The site to be covered on this Lactobacillus ADP ribosyltransferase domain-containing protein mixes aromatic rings with charged and polar groups, spread over helices, strands and loops. The chemical problem for a 65-residue minibinder is to shield oily surface from water without stranding polar groups that need partners. No experimental measurements enter here: structures and binding effects alike are computational predictions.

Target sequence: MAISKYTSSDSYKINAALRHGEELDDDMKNLQYYLDSALTKLPKYDGDKPLQRDYFFTPDGAMEFMQQFTDGDEFMDKAYISSSKGHYGEGTEQVHVTIVKSETGRDISKYNSDEKEVLFARNTKFRVSNIKLGDDDIWYMDWSEIVE

Starting binder: MSLLEEHIIAMKDGDATPKDFIYVADNMPPDTEENRELKRYAYRFVKKLPGPEAEKAKKYLEENE

Here is the predicted structure of the unmutated complex.
């Protein structure tokens, strides 16, 4: 099942390929096709709590990642974005994103052992705000989903 | 691409999980200054985790930092 395959082991490979504009192999093309289809059929997340996305980087990776964001600007991620209804990085993350508005995120918690996951389809757009480097050396920012 | 390289790329791309840091910490050869620094960085990450892997990381850092 495409969602189960994404949540278990294959998310890294497909997301890396999508983000870098690389050709997907046949297995990843199939995963993309069925995952895109499955996400349209799942319930959207409609809860009041903001979603959390923690990123775990090398130092160079974190710096490069943060260079793409400017307060008030839009960005679009070519890959799928996993997020959580709860906190999970516990201070180990290098970047902590709060998704303050979710319009199209799909609740996939029934397919994931952590039972909190909300997944955004590829090419989701966000407006970025409140970018800061905390005293704990963690980057913080808010993302608000944009739907056209 | 080697398995080690795949884990490093995940860490660079932000698509990593704690398991990637554990793998790199345990498997990065300490043969260059750059590799030793990444290995120490990965262990500094692992040291913060709950569970038994943190103890190994603390011991490594005491000896190599």
């Amino acid at each position: 099942m495409a969602i189960s395959k994404y949540t278990s082991s294959d998310s890294y490979k497909i997301n890396a390929a999508l983000r870098h504009g690389e050709e997907l192999d046949d297995d990843m093309k199939n995963l993309q096709y069925y995952l895109d289809s499955a996400l349209t059929k799942l319930p959207k997340y409609d809860g009041d709590k903001p979603l959390q996305r923690d990123y775990f980087f090398t130092p160079d990776g974190a710096m490069e990642f943060m260079q793409q964001f400017t307060d008030g600007d839009e960005f679009m991620d070519k890959a799928y974005i996993s997020s959580s209804k709860g906190h999970y990085g516990e201070g180990t993350e290098q970047v902590h994103v709060t998704i303050v508005k979710s319009e199209t995120g799909r609740d996939i918690s029934k397919y994931n052992s952590d039972e909190k996951e909300v997944l955004f389809a590829r090419n989701t757009k966000f407006r970025v705000s409140n970018i800061k480097l905390g005293d704990d050396d963690i980057w913080y920012m808010d993302w608000s989903e944009i739907v056209e | 691409m080697s398995l080690l390289e795949e884990h490093i790329i995940a860490m660079k791309d932000g698509d990593a999980t704690p398991k990637d840091f554990i793998y790199v910490a345990d498997n990065m050869p300490p043969d260059t200054e750059e590799n030793r620094e990444l290995k120490r960085y990965a262990y500094r990450f692992v040291k913060k985790l709950p569970g038994p892997e943190a103890e190994k990381a603390k011991k490594y850092l005491e000896e190599n930092e």

At the outset, binder M11 pairs backbone to backbone with target T58, and F21 lies against target F56 and F57. Binder Y41 hydrogen-bonds to the target's F57 backbone, while F45 touches target F56 and T92. Binder D13 bonds to target H20, and G14 and D15 engage target R53. Every swap is in the binder, and each step is compared with the parent sequence, the best design so far.

Step 1 makes M11L in the first helix and F21L in the second, and is predicted to improve binding greatly. L11 keeps the backbone bond to target T58 and now nestles against target F56 and F57. L21 leaves those rings for target T92, and binder D13 loses its bond to target H20. Branched leucine at 11 may suit the aromatic pair, though the swaps are not separated. Both enter the parent sequence.

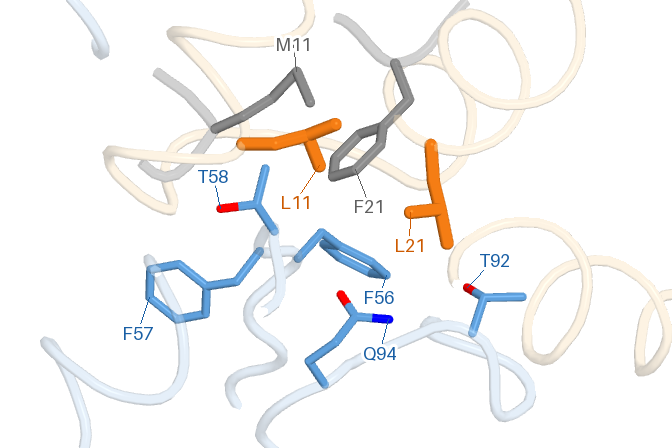
M11L and F21L beside target F56, F57, T58 and T92, with old side chains gray, new ones orange and target residues blue. These views use one predicted model apiece and draw its polar contacts as dashes; only those that persist from model to model count as bonds in the text.

Step 2, Y41H with F45V in the third helix, comes out far behind in the prediction. H41 bonds to the target's F57 backbone but gives up target Q94, and V45 keeps only target T92 from phenylalanine's broad footprint. The pose shifts, and binder L11 loses target F56 and its backbone bond to T58, which may account for the cost. The parent stays.

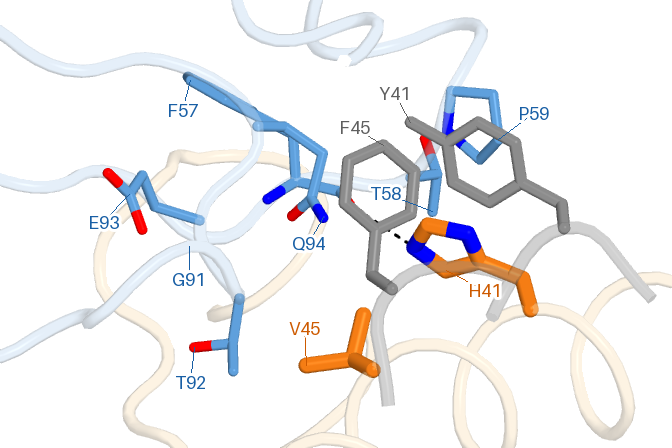
Y41H and F45V near target F57, T58, P59, T92 and Q94.

Step 3 combines L21F and F45V and is expected to help. The restored ring at 21 meets target F56, F57 and Q94, while V45 and binder K48 rest on target T92. Renewed aromatic contact plausibly outweighs the surface lost at 45, and valine there is evidently tolerated in this setting. The parent now carries L11, F21 and V45.

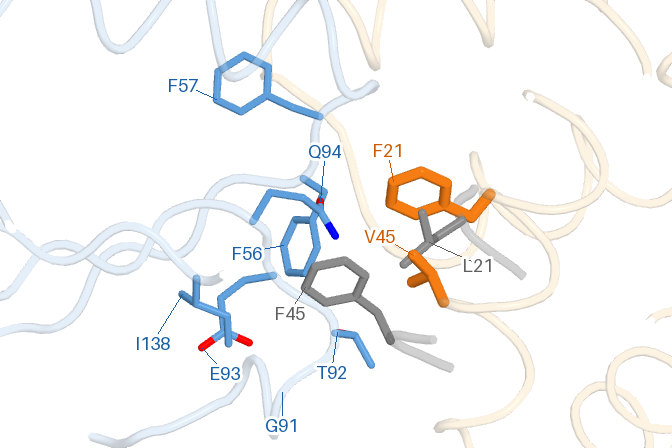
L21F and F45V with target F56, F57, T92 and Q94.

In step 4, D15A and K48M are predicted to impair binding severely, and the model cannot place the binder reliably. In the parent, loop residue D15 touches target Y12, and third-helix K48 hydrogen-bonds to the target's G91 backbone. Both swaps remove a charge, and methionine cannot donate that bond, but either could be responsible. Neither is kept.

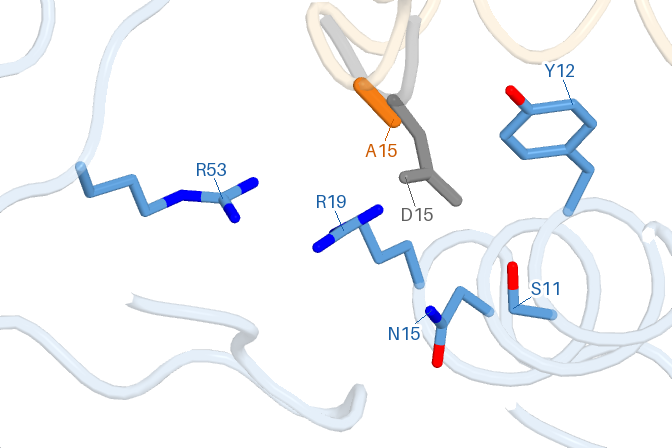
D15A near target Y12, N15, R19 and R53.

Step 5 brings D15E and Y41K, which fall far behind in the prediction. The longer E15 adds a hydrogen bond to target N15 and a salt bridge to R19. K41 pairs with target D60 but abandons tyrosine's contacts with F57, T58 and P59, and binder L11 loses its backbone bond. New salt bridges apparently do not repay the disturbed center, and the parent stands.

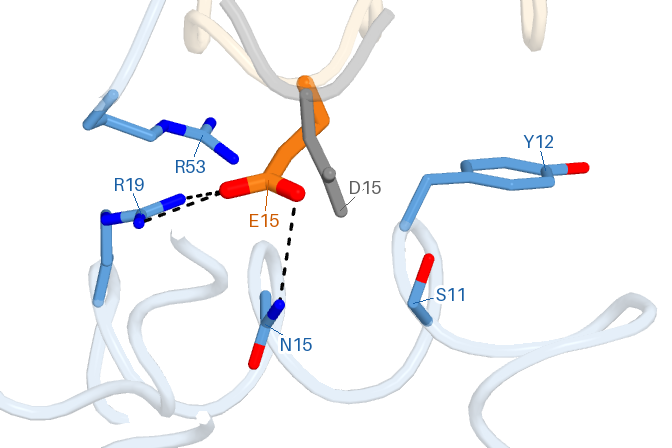
D15E with target Y12, N15 and R19.

For step 6, P18W and F21I in the second helix are expected to hurt badly. Tryptophan touches target F56, as proline did, with no new partner for its bulk. Isoleucine keeps target F56 but no longer reaches F57 or Q94, a possible source of the loss. The pair is dropped.

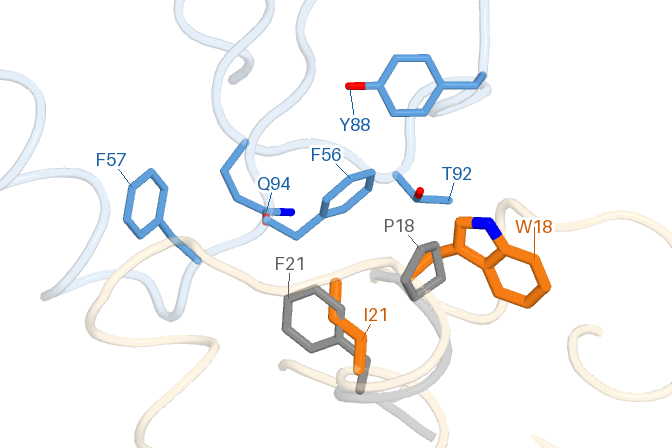
P18W and F21I beside target F56, F57 and Q94.

Step 7, D13S with D15T, comes out behind in the prediction and is set aside. Position 13, on the first helix, only grazes the target before and after, and T15 touches target Y12 as aspartate did. The contacts explain little, although losing negative charge near target R19 and R53 could matter.

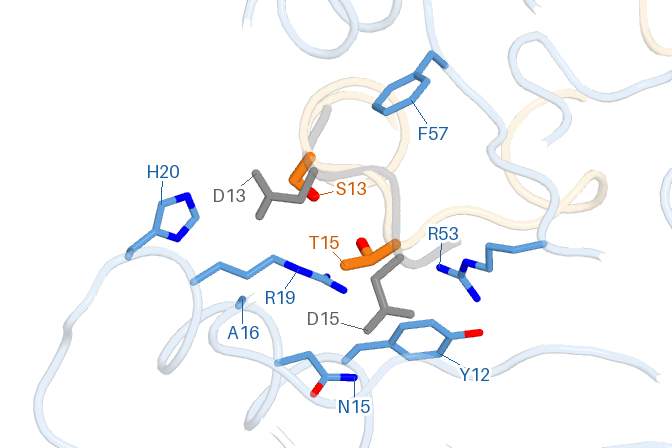
D13S and D15T near target Y12, R19, H20, R53 and F57.

With Y41F and L49W, step 8 is predicted to impair binding sharply, leaving no trustworthy bound arrangement. Phenylalanine lacks the hydroxyl that tyrosine can offer the target's F57 backbone. Tryptophan may also crowd the spot where loop residue L49 meets target T92. The two effects cannot be untangled, and the parent is retained.

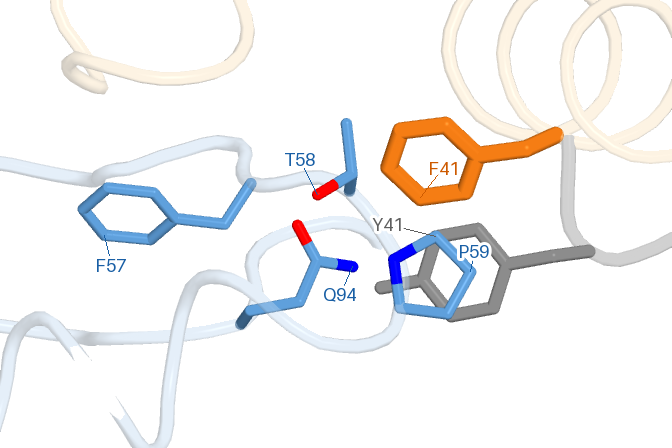
Y41F beside target F57, T58, P59 and Q94.

Step 9 introduces E6L and L49I, and is expected to hurt considerably. First-helix position 6 stays at the fringe of target Y12. I49 draws back from target T92, and binder K48 loses its contact there too. Isoleucine branches closer to the backbone and may fit this edge poorly, though the lost glutamate could contribute. Both are discarded.

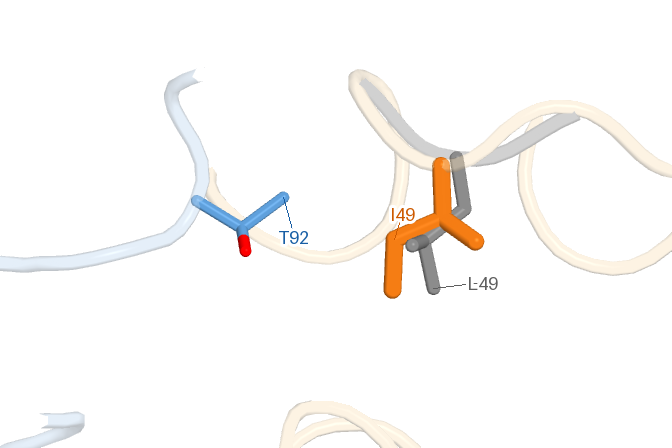
L49I next to target T92.

At step 10, the loop swaps D15E and A16G come out ahead in the prediction. Glutamate keeps target Y12, and its extra methylene lets it hydrogen-bond to target N15 and form a salt bridge with R19. Glycine, like alanine, only brushes target F56, but may let the loop adjust. E15 made the same contacts in step 5, which points to Y41K as the likely liability there. E15 and G16 join the parent sequence.

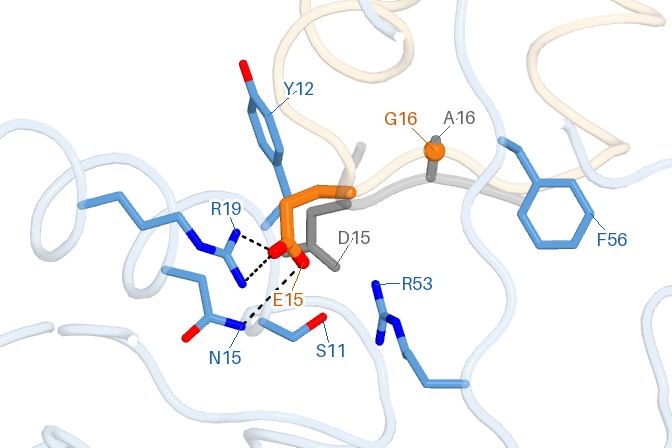
D15E and A16G with target Y12, N15, R19 and F56.

Step 11 pairs A10P with L49F and is predicted to impair binding. P10 sits more snugly against target Y12 than alanine did, and F49 still touches target T92, so the contacts do not explain the decline. Proline may strain the binder's first helix. The parent is unchanged.

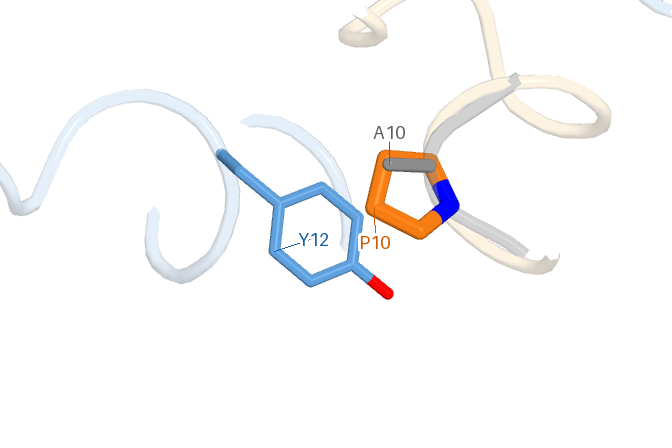
A10P beside target Y12.

E15D and Y41H, in step 12, are expected to hurt. The shorter D15 holds target Y12 and R19 but lets go of N15. H41 preserves the bond to the target's F57 backbone while trading T58 for Q94. Each seems an incomplete stand-in, and neither is adopted.

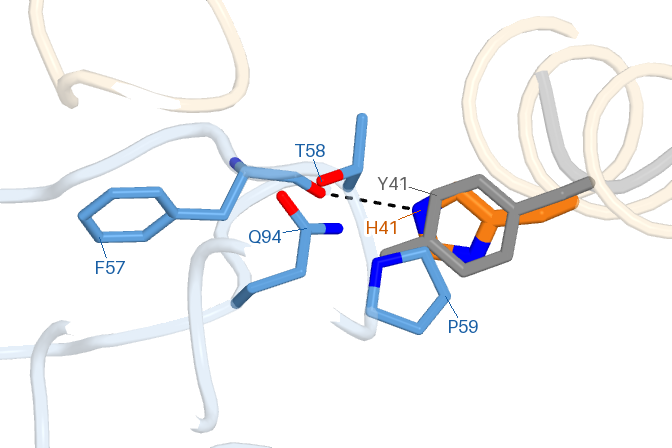
Y41H with target F57, T58, P59 and Q94.

Step 13, T17D with F21Y, lands far behind in the prediction. Loop position 17 remains marginal to target F56. Y21 keeps both target rings and adds hydrogen bonds to the F57 backbone and Q94, yet binder L11 loses its backbone pairing with target T58. Accommodating the hydroxyl may disturb that neighboring contact. The parent keeps T17 and F21.

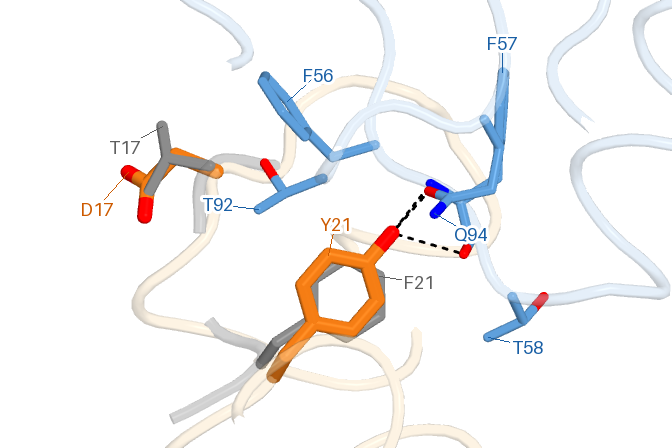
T17D and F21Y near target F56, F57, T58 and Q94.

Step 14 makes E15N and L38F, predicted to impair binding. Neutral asparagine reduces the salt bridge with target R19 to a hydrogen bond and misses target N15. On the third helix, F38 gains contact with target T58 as binder Y41 loses it, and binder G14 releases target R53. The weaker polar network may outweigh the added ring, and neither swap is carried forward.

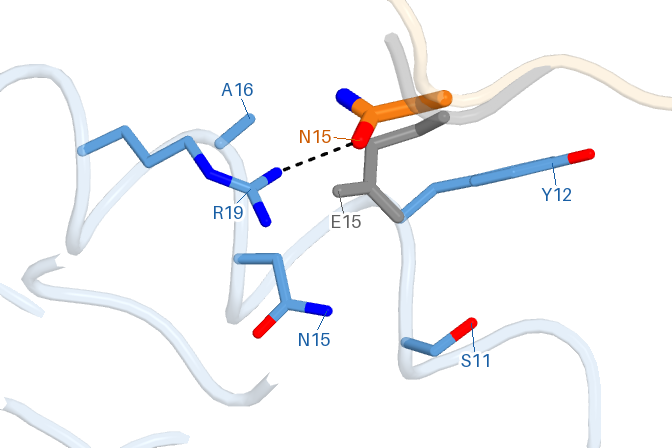
E15N with target Y12, N15 and R19.

In step 15, L11E and P18L are expected to hurt greatly, and no dependable complex emerges. Both parent residues lie against target F56, with L11 also covering F57. Burying a carboxylate against those rings would be costly, although replacing proline could also reshape the start of the second helix. The parent is kept.

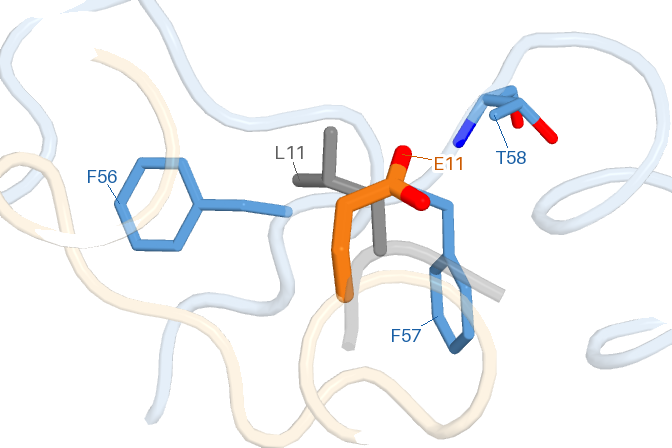
L11E beside target F56, F57 and T58.

Step 16 combines E15Q and F21V and comes out far behind in the prediction. Glutamine has glutamate's length without its charge, and bonds to the target's Y12 backbone instead of N15 and R19. Valine, apparently too short, makes no lasting contact with the target. With both patches diminished, the parent remains.

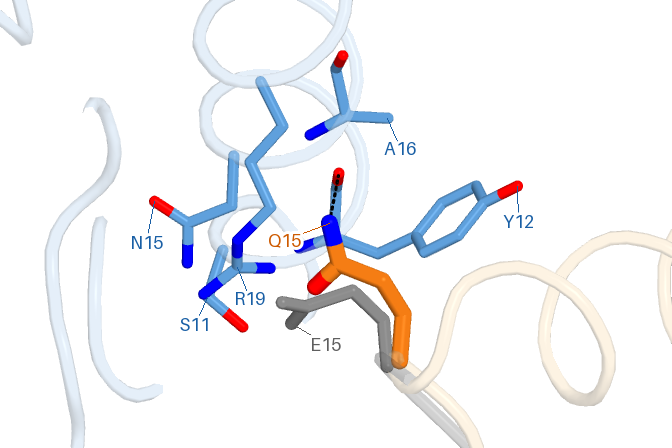
E15Q near target Y12, N15 and R19.

Step 17, F21Y with Y41K, is predicted to impair binding strongly. Y21 hydrogen-bonds to target Q94 and to the backbone of F57 and T58. K41 keeps target P59 and pairs with D60 but leaves F57 and T58, while binder L11 slips off target F56. Added polar bonds again seem a poor exchange for the parent's close fit, and both swaps are dropped.

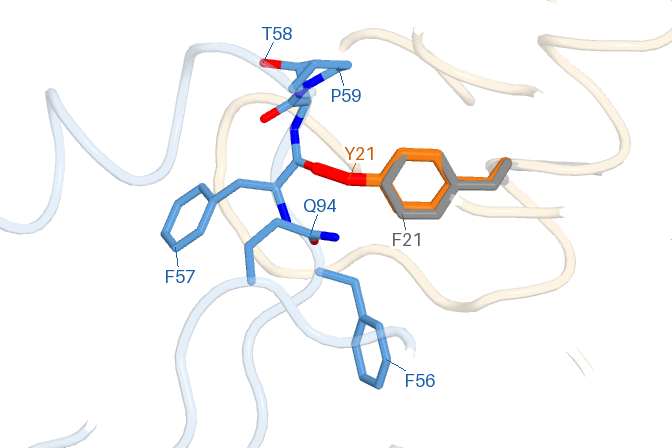
F21Y with target F56, F57, T58 and Q94.

The best design is the parent from step 10, differing from the start by M11L, D15E, A16G and F45V. It comes out far ahead of the start in the prediction, with a confidently modelled interface.

Final binder: MSLLEEHIIALKDGEGTPKDFIYVADNMPPDTEENRELKRYAYRVVKKLPGPEAEKAKKYLEENE

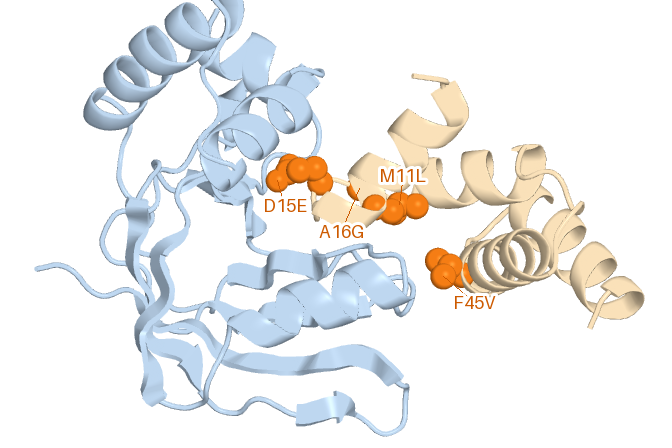
The whole final complex, with the target pale blue, the binder pale orange and side chains that differ from the start as orange spheres.

Because the swaps came in pairs, preferences at single positions are inferences. The predictions favor a nonpolar cover over target F56 and F57, supplied by binder L11 and F21 with P18 alongside, and an intact backbone pairing between L11 and target T58. At binder 41 they favor tyrosine, which both bonds to the target's F57 backbone and lies against T58 and P59. At binder 15 they favor glutamate, long enough to reach target N15 and charged to pair with R19, with glycines on either side and G14 bonding to target R53. Around target G91 and T92, they favor binder V45, L49 and the hydrogen-bond donor K48.

The predictions argue against charge at binder 11, tyrosine or short branched side chains at 21, lysine at 41, and aromatic rings or isoleucine at 49. They also discourage extra polar bonds that come at the expense of the fit around target F56, F57 and T58.